# Antibody substitutions against GcrA

The target is the GcrA cell cycle regulator from Nitrobacteraceae.

Target sequence: MMPLIRPWSAEESEKLKAMAEAGASPIKIAAAMKRNVQAVRRQANRLGISLPTTRETRKRQRALEAEATRSSA

Starting Fv, with heavy chain (HC) and light chain (LC) each numbered sequentially: VH: EVQLAESGGGLVQPGGSLRLSCAASGFTFSDYSMHWVRQVTGNGLEWVSTISDGGSTYYSDSVKGRFTVSRENAKNALFLQINGLRAGDTAVYYCARSQPGVRSNFALWGRGTLVTVSS VL: DIQMTQSPSSLSASLGDRVTITCRASQTVGFSVNWYQQKPGKAPKLLIYGTAVLAIGVPSRFSGSGSGTDFTLTISSLQPEDFATYYCQQGYDTSALTFGQGTRLEIK

Computed backbone of the complex, before any changes:
């Protein structure tokens, strides 16, 4: 029986680490890696990587959206 | 509104000095690493200097010993003292900010200020 | 310092084309590559960071991939506003950040 949870390869774990170190939110990492957000949070926890909280993520997202809107004008 | 605005560029003789400033607004300045990146007309981008959110400074080899980066968090300001200027330092100088909590990328940019070194 | 070499230096493409720009690092940079777009007379704009993460507001036709020394930026369907110069940049050695030399994209 195949597992319902896709395991993380060493390469995928290094990619997660690099994205987190680059300042990506858990939602952005999940989108880039085609993983659900909980899988990203669980793997980050196993690796000892700190990810922003939901509140910090929303604050950062709004700031970046304001920057993107200004840039496109 | 989130923005960076550089000033202090101009025409200077070889061996001269300028002080570049970058005014930041719309974000908590002290939380971010800040950078200077320059671009010679018609050429690519060159990283010049970084000052981290903790105040650690880093310089490219081409400017080490001549340039000094600093910040005044109370004034939301980044500075670059540029001394011993050479023809090769002629460029547009950009102020840039990383993504929160990192110093590996340039997520927000100012419009740039032109430094011209000529006799 | 880690040298970043982009290919090609320039290219022309038609609207709707799929465009790929490559960036090669002189030593491994893991997944720590960023991509920037710069239009004439404007400051650069962050497009992609961490190899594949789209910056906010960047259209989904932009994508990034790669690892180690070889990285690509892809535009899946070229639009008129994509005329620009594109730069890769390594963020692996944060004490000596470096850019590629740039790729000028012209639209036929």
């Amino acid at each position: 029986m195949m597992p319902l949870i896709r395991p993380w390869s060493a390469e995928e774990s290094e990619k997660l680490k690099a994205m987190a170190e680059a300042g990506a939110s858990p939602i952005k990492i999940a989108a880039a890696m085609k993983r659900n957000v909980q899988a990203v949070r669980r793997q980050a926890n196993r690796l000892g990587i700190s990810l922003p909280t939901t509140r910090e993520t929303r604050k950062r997202q709004r700031a970046l959206e304001a920057e993107a809107t200004r840039s496109s004008a | 509104e989130v923005q960076l605005a550089e000033s202090g560029g101009g025409l200077v003789q070889p061996g001269g000095s300028l002080r570049l400033s970058c005014a930041a607004s719309g974000f908590t300045f002290s939380d971010y690493s800040m950078h200077w990146v320059r671009q010679v007309t018609g050429n690519g981008l060159e990283w010049v200097s970084t000052i981290s959110d903790g105040g650690s400074t880093y310089y490219s080899d081409s400017v080490k010993g001549r340039f000094t980066v600093s910040r005044e968090n109370a004034k939301n300001a980044l500075f670059l003292q540029i001394n011993g200027l050479r023809a090769g330092d002629t460029a547009v100088y950009y102020c840039a900010r990383s993504q929160p909590g990192v110093r590996s990328n340039f997520a927000l940019w100012g419009r740039g200020t032109l430094v011209t070194v000529s006799s | 310092d880690i040298q970043m070499t982009q290919s090609p230096s320039s290219l022309s493409a038609s609207l709707g084309d799929r465009v790929t720009i490559t960036c090669r690092a002189s030593q491994t940079v893991g997944f720590s590559v960023n991509w920037y777009q710069q239009k004439p007379g404007k400051a650069p704009k962050l497009l992609i960071y961490g190899t594949a993460v789209l910056a906010i507001g960047v259209p989904s036709r932009f994508s990034g991939s790669g690892s180690g020394t070889d990285f690509t930026l892809t535009i899946s369907s070229l639009q008129p506003e994509d005329f620009a110069t594109y730069y890769c940049q390594q963020g692996y050695d944060t004490s000596a950040l470096t850019f590629g030399q740039g790729t000028r994209l012209e639209i036929k």

All structures and binding effects here are predicted by computation, not measured.

## LC CDR-L2 and HC CDR-H1

Q: In round 1, how would you describe the impact of G to F at LC position 50 on binding?

A: Negative, most likely. G50 lightly brushes target M19 and A22, whereas the F50 variant cannot be placed reliably on the target. The ring may need more room than this spot offers. The starting design remains the incumbent.

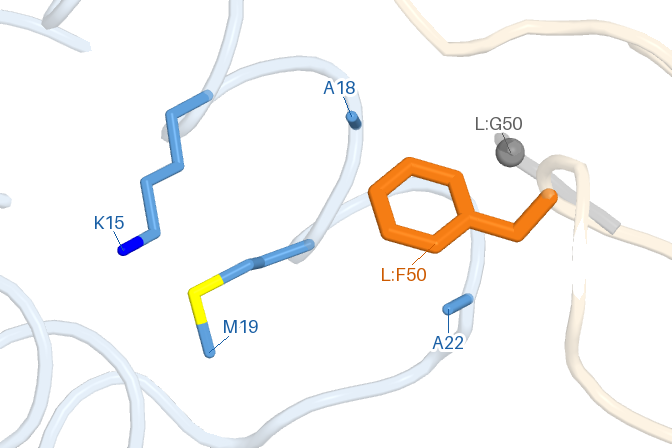
LC G to F at position 50 near target K15, A18, M19 and A22, with the old side chain gray, the new one orange and target residues blue. In every panel, a dashed line is a polar contact in that particular model; a bond that most other predictions lack is treated as absent in the text.

Q: In round 2, does I to E at LC position 56 improve complementarity with the target?

A: Yes, predicted binding improves, and this becomes the incumbent. I56 rests against target Q61, L64 and E65; in a shifted pose, E56 forms a salt bridge with target K28. HC V2 loses its contact with target E67 and backbone hydrogen bond to target R70, and HC R97 loses its salt bridge with E67. The new arrangement apparently outweighs these losses.

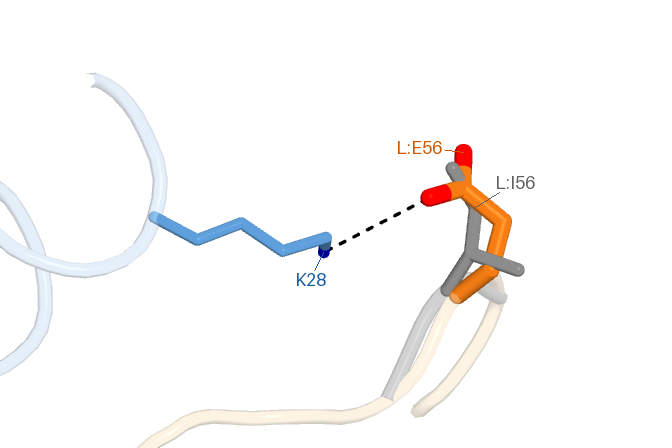
LC I to E at position 56 with target K28, the old binder laid onto the new pose.

Q: In round 3, suppose G to R at LC position 50 were present. Would this be a poorer binder?

A: Yes, a far poorer one is predicted. Glycine's slight contact with target M19 and A22 gives way to an uncertain binding mode. Like phenylalanine, arginine is probably too large, and it brings charge to a nonpolar patch.

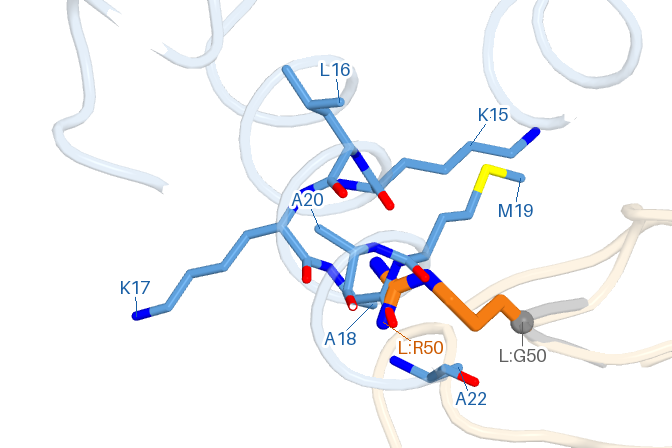
LC G to R at position 50, laid onto the earlier pose, near target A18, M19 and A22.

Q: In round 4, what is the impact of D to S at HC position 31?

A: Negligible, most likely, so the incumbent stays. D31 has no persistent target contact, and S31 only grazes target L64. The negative charge seems to contribute little.

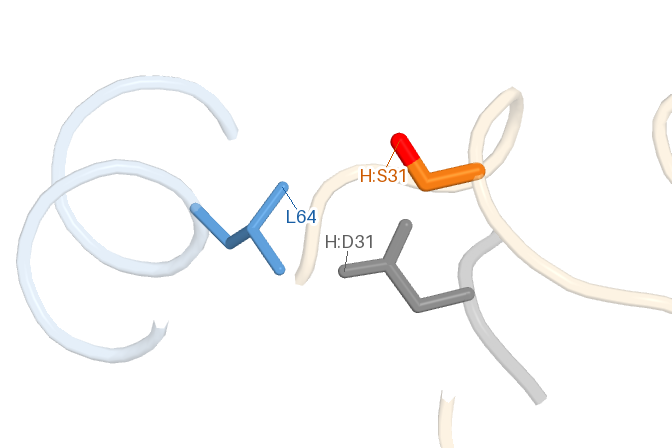
HC D to S at position 31 with target L64.

Q: In round 5, does V to I at LC position 53 improve complementarity?

A: No, predicted binding worsens. Both side chains sit against target M19, A24 and K28, so the contacts alone do not explain the loss. Perhaps valine already fills the space, leaving none for an extra carbon.

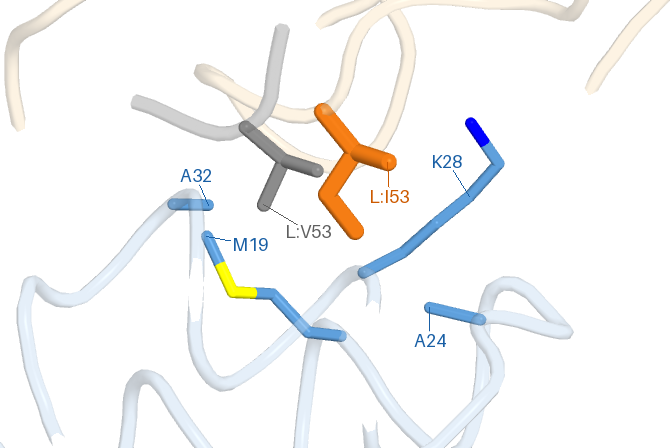
LC V to I at position 53 among target M19, A24, K28 and A32.

Q: In round 6, suppose D to A at HC position 31 were present. Would binding suffer?

A: No, it is predicted to be about as good as before. The pose shifts, but neither residue keeps a hold on the target, again suggesting a tolerant position. The incumbent is retained.

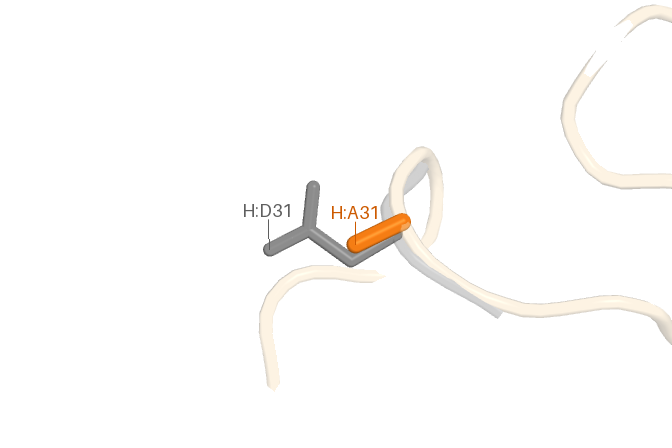
HC D to A at position 31, the old binder laid onto the new pose, with no target residue close enough to draw.

## The heavy and light chain loops around the target helices

Q: In round 7, how do F to T at HC position 27, T to Y at HC position 28 and V to E at LC position 53 together affect binding?

A: Very negatively, most likely, and no dependable pose emerges. Of the three original residues, only LC V53 consistently touches the target, at M19, A24 and K28. Burying a carboxylate there could be costly, but the effects cannot be separated.

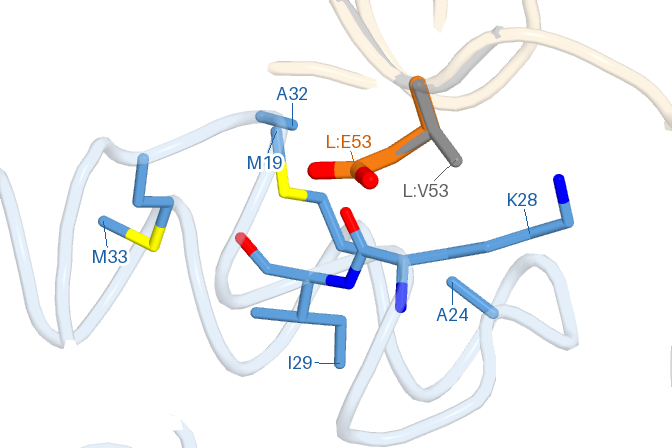
LC V to E at position 53, laid onto the earlier pose, near target M19, A24 and K28.

Q: In round 8, do T to R at HC position 28, F to D at LC position 31 and A to Q at LC position 55 improve complementarity?

A: No, predicted binding worsens sharply, and the complex is left unresolved. In the incumbent, LC F31 lies against target E11, E14 and K15, LC A55 skims target K28, and HC T28 has no lasting contact. Aspartate removes the ring and may repel the two glutamates, although the other substitutions could contribute.

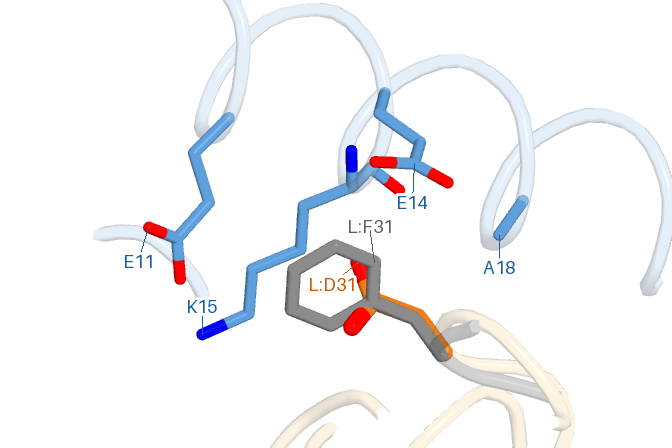
LC F to D at position 31, laid onto the earlier pose, near target E11, E14, K15 and A18.

Q: In round 9, suppose S to I at HC position 104 were present. Would this be a poorer binder?

A: Yes, a much poorer one is expected. S104, in CDR-H3, just reaches target E21 and A22; with I104, no placement is convincing. A bulkier, branched side chain may crowd the helix or disturb the loop.

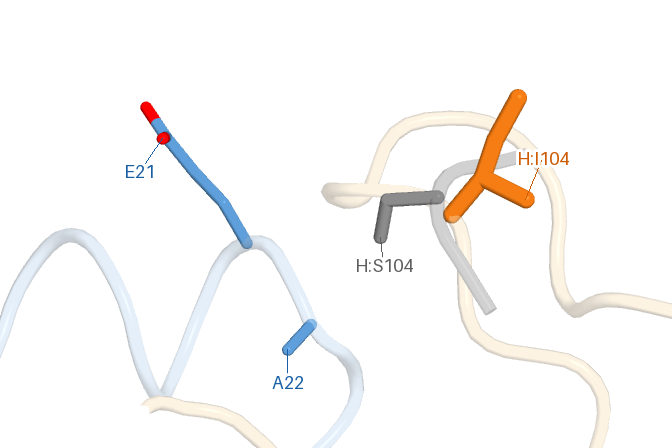
HC S to I at position 104, laid onto the earlier pose, beside target E21 and A22.

Q: In round 10, how would you describe the impact of G to L at HC position 26?

A: Negligible, most likely, and it is not kept. Glycine makes no regular contact, while leucine settles against target A68. A new nonpolar contact this far from the main patch appears to add little.

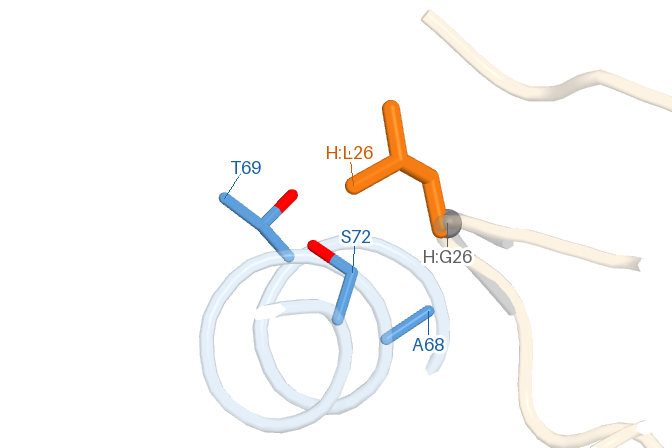
HC G to L at position 26 near target A68, T69 and S72, the old binder laid onto the new pose.

Q: In round 11, do S to N at LC position 32, G to M at LC position 50 and L to F at LC position 54 improve complementarity?

A: No, predicted binding is far worse, with no trustworthy pose. Beforehand, S32 grazes target A18, G50 grazes target M19 and A22, and L54 makes a backbone hydrogen bond to target K28. Crowding at position 50 would fit rounds 1 and 3, but all three side chains grow.

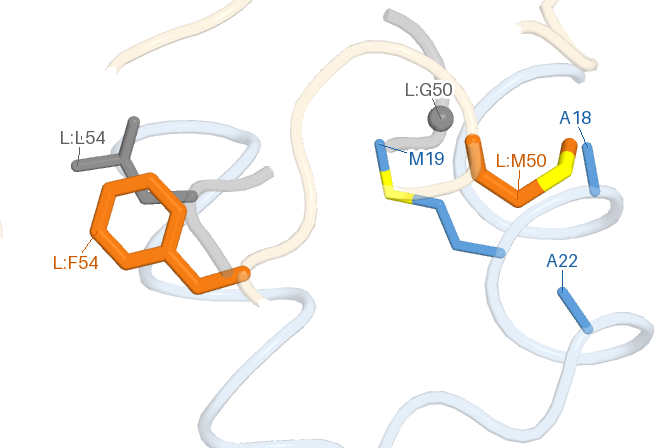
LC G to M at position 50 and L to F at position 54, with target A18, M19 and A22.

Q: In round 12, suppose T to I at HC position 28, V to N at LC position 53 and L to E at LC position 54 were present. Would binding suffer?

A: Yes, severely, according to the prediction, and the pose becomes uncertain. HC T28 has no consistent contact to lose, but LC V53 covers target M19, A24 and K28, and LC L54 hydrogen-bonds to K28. A polar residue at 53 is a plausible culprit, though it is not tested alone.

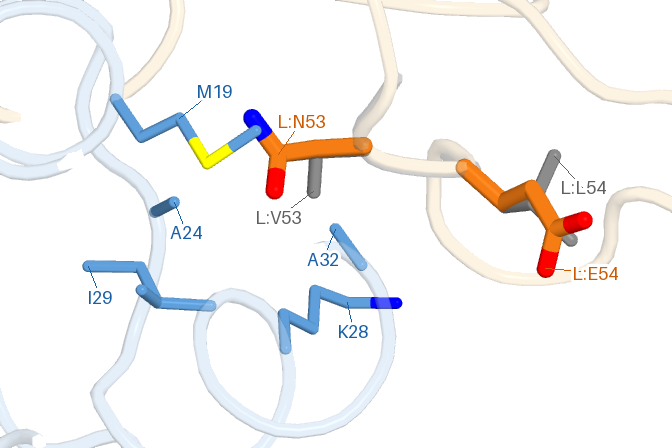
LC V to N at position 53 and L to E at position 54, laid onto the earlier pose, near target M19, A24 and K28.

Q: In round 13, what is the impact of L to M at LC position 54?

A: Negligible, most likely. Both residues make the backbone hydrogen bond to target K28, which presumably survives a swap between similar side chains. The round 2 design is still the incumbent.

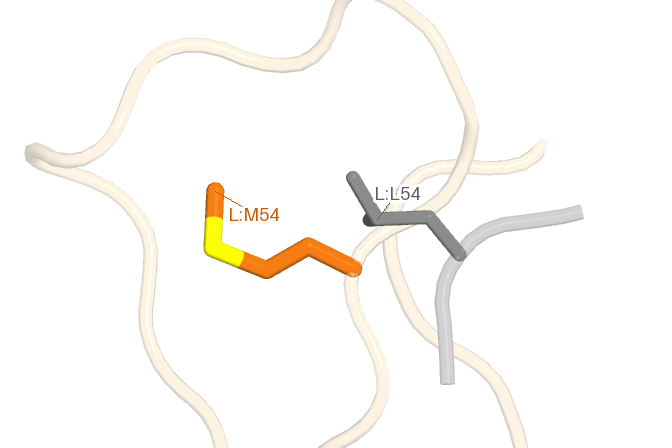
LC L to M at position 54, with no target residue close enough to draw.

## CDR-H3 and the LC loops

Q: In round 14, do Q to G at HC position 99, N to Y at HC position 105 and A to R at LC position 96 improve complementarity?

A: Yes, predicted binding improves, and all three enter the incumbent. HC Y105 keeps asparagine's hydrogen bond to the target A22 backbone and also leans against that residue. HC G99 gives up glutamine's faint contacts with target A22 and G23, while LC position 96 has no stable contact either way. The added aromatic surface may help, but credit belongs to the set.

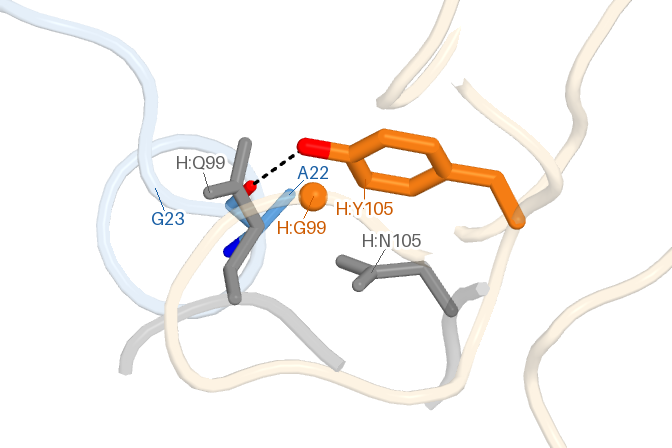
HC N to Y at position 105 and Q to G at position 99, with target A22 and G23.

Q: In round 15, suppose V to T at HC position 102, Y to R at HC position 105 and F to W at LC position 31 were present. Would this be a poorer binder?

A: Yes, a far poorer one is predicted, without a credible pose. HC V102 and Y105 both meet target A22, and LC F31 meets target E11, E14 and K15. More polar groups around the alanine, a larger ring against the helix, or both could be responsible.

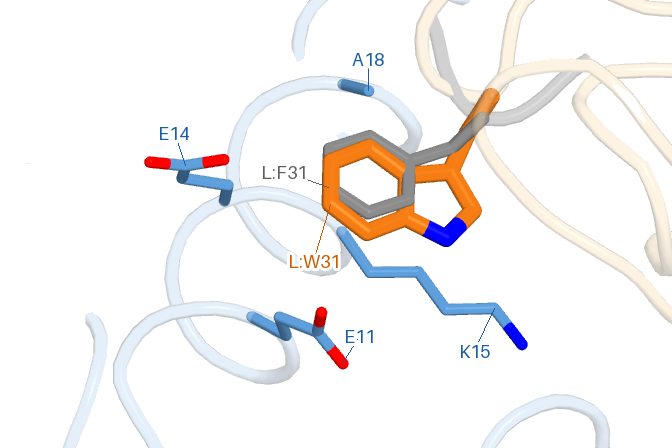
LC F to W at position 31 beside target E11, E14, K15 and A18.

Q: In round 16, how would you describe the impact of G to A at LC position 50?

A: Positive, most likely, making this the incumbent. The pose shifts, and glycine's glancing contact with target M19 becomes a firmer one with alanine. A single methyl group seems to fill a gap too small for phenylalanine, arginine or methionine.

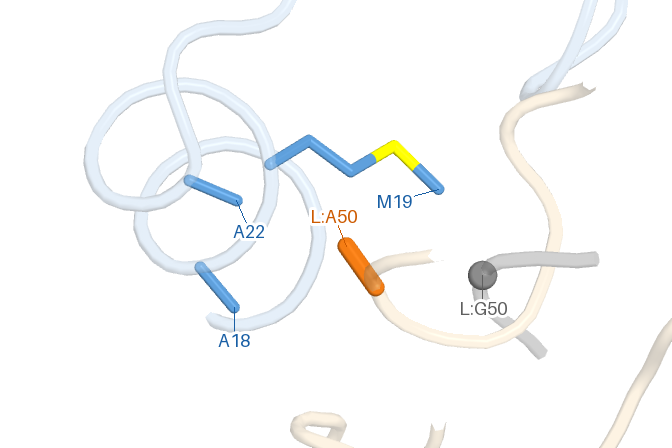
LC G to A at position 50 with target A18, M19 and A22.

Q: In round 17, does A to I at LC position 52 improve complementarity?

A: No, predicted binding worsens greatly. A52 lightly touches target K15, M19 and A32, while I52 presses against M19 and A32 in a shifted pose. Closer contact does not explain the loss; the added bulk may push the surrounding interface out of alignment.

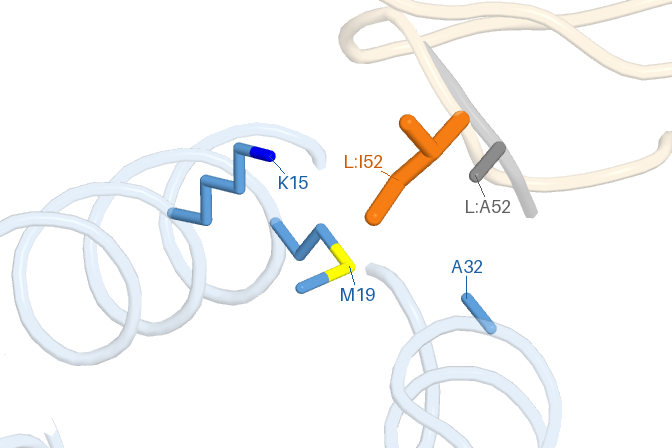
LC A to I at position 52 with target K15, M19 and A32.

## HC CDR-H1

Q: In round 18, suppose F to L at HC position 27 were present. Would binding suffer?

A: No, it is predicted to be about as good as before, and the incumbent stays. The pose moves, but neither side chain engages the target consistently.

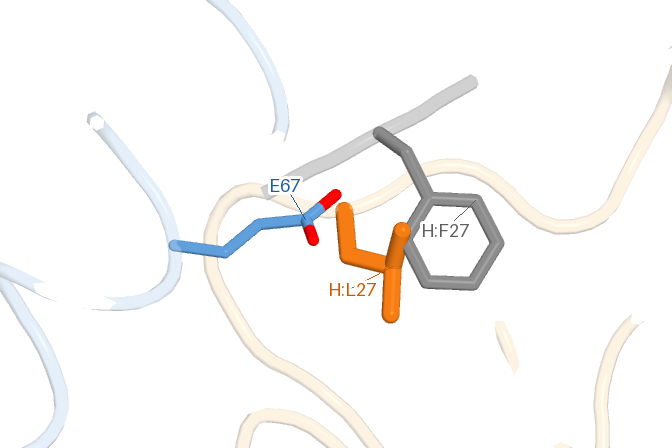
HC F to L at position 27 near target E67, the old binder laid onto the new pose.

## The whole interface

The best design is the one from round 16. It carries Q to G at HC position 99, N to Y at HC position 105, G to A at LC position 50, I to E at LC position 56 and A to R at LC position 96. It is predicted to bind far better than the start, with moderate confidence in the modelled interface.

Final sequence: VH: EVQLAESGGGLVQPGGSLRLSCAASGFTFSDYSMHWVRQVTGNGLEWVSTISDGGSTYYSDSVKGRFTVSRENAKNALFLQINGLRAGDTAVYYCARSGPGVRSYFALWGRGTLVTVSS VL: DIQMTQSPSSLSASLGDRVTITCRASQTVGFSVNWYQQKPGKAPKLLIYATAVLAEGVPSRFSGSGSGTDFTLTISSLQPEDFATYYCQQGYDTSRLTFGQGTRLEIK

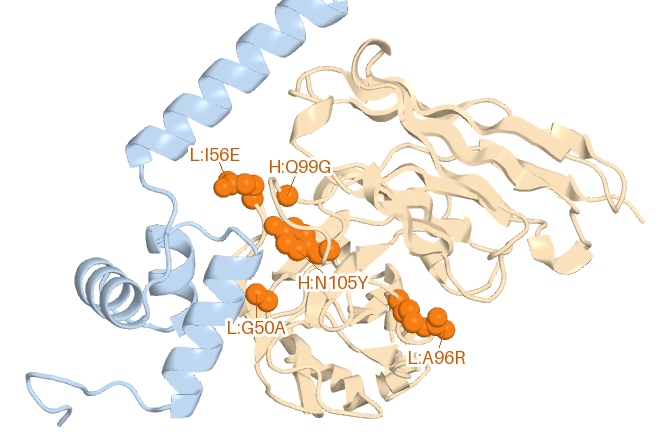
The final complex, target pale blue and binder pale orange, with side chains that differ from the start as orange spheres.

The predictions favor a close, largely nonpolar fit over target M19, A22 and A24. On the LC, that means Y49 against A22 and A24, alanine at 50 against M19, and valine at 53 across M19, A24 and K28. Target K28 also takes a backbone hydrogen bond from LC position 54, where leucine or methionine serves, and a salt bridge from glutamate at LC position 56.

Around this patch, the favored design has LC F31 along target E11, E14, K15 and A18, HC P100 against target R60, and HC V102 and Y105 against target A22, with the tyrosine also hydrogen-bonding to its backbone.

The predictions chiefly disfavor excess bulk: large residues at LC position 50, and isoleucine at LC positions 52 and 53 or HC position 104. Polar residues at LC position 53 and replacements for LC F31 also look risky, though that evidence comes only from combined substitutions. The single substitutions at HC positions 26, 27 and 31 offer little predicted gain.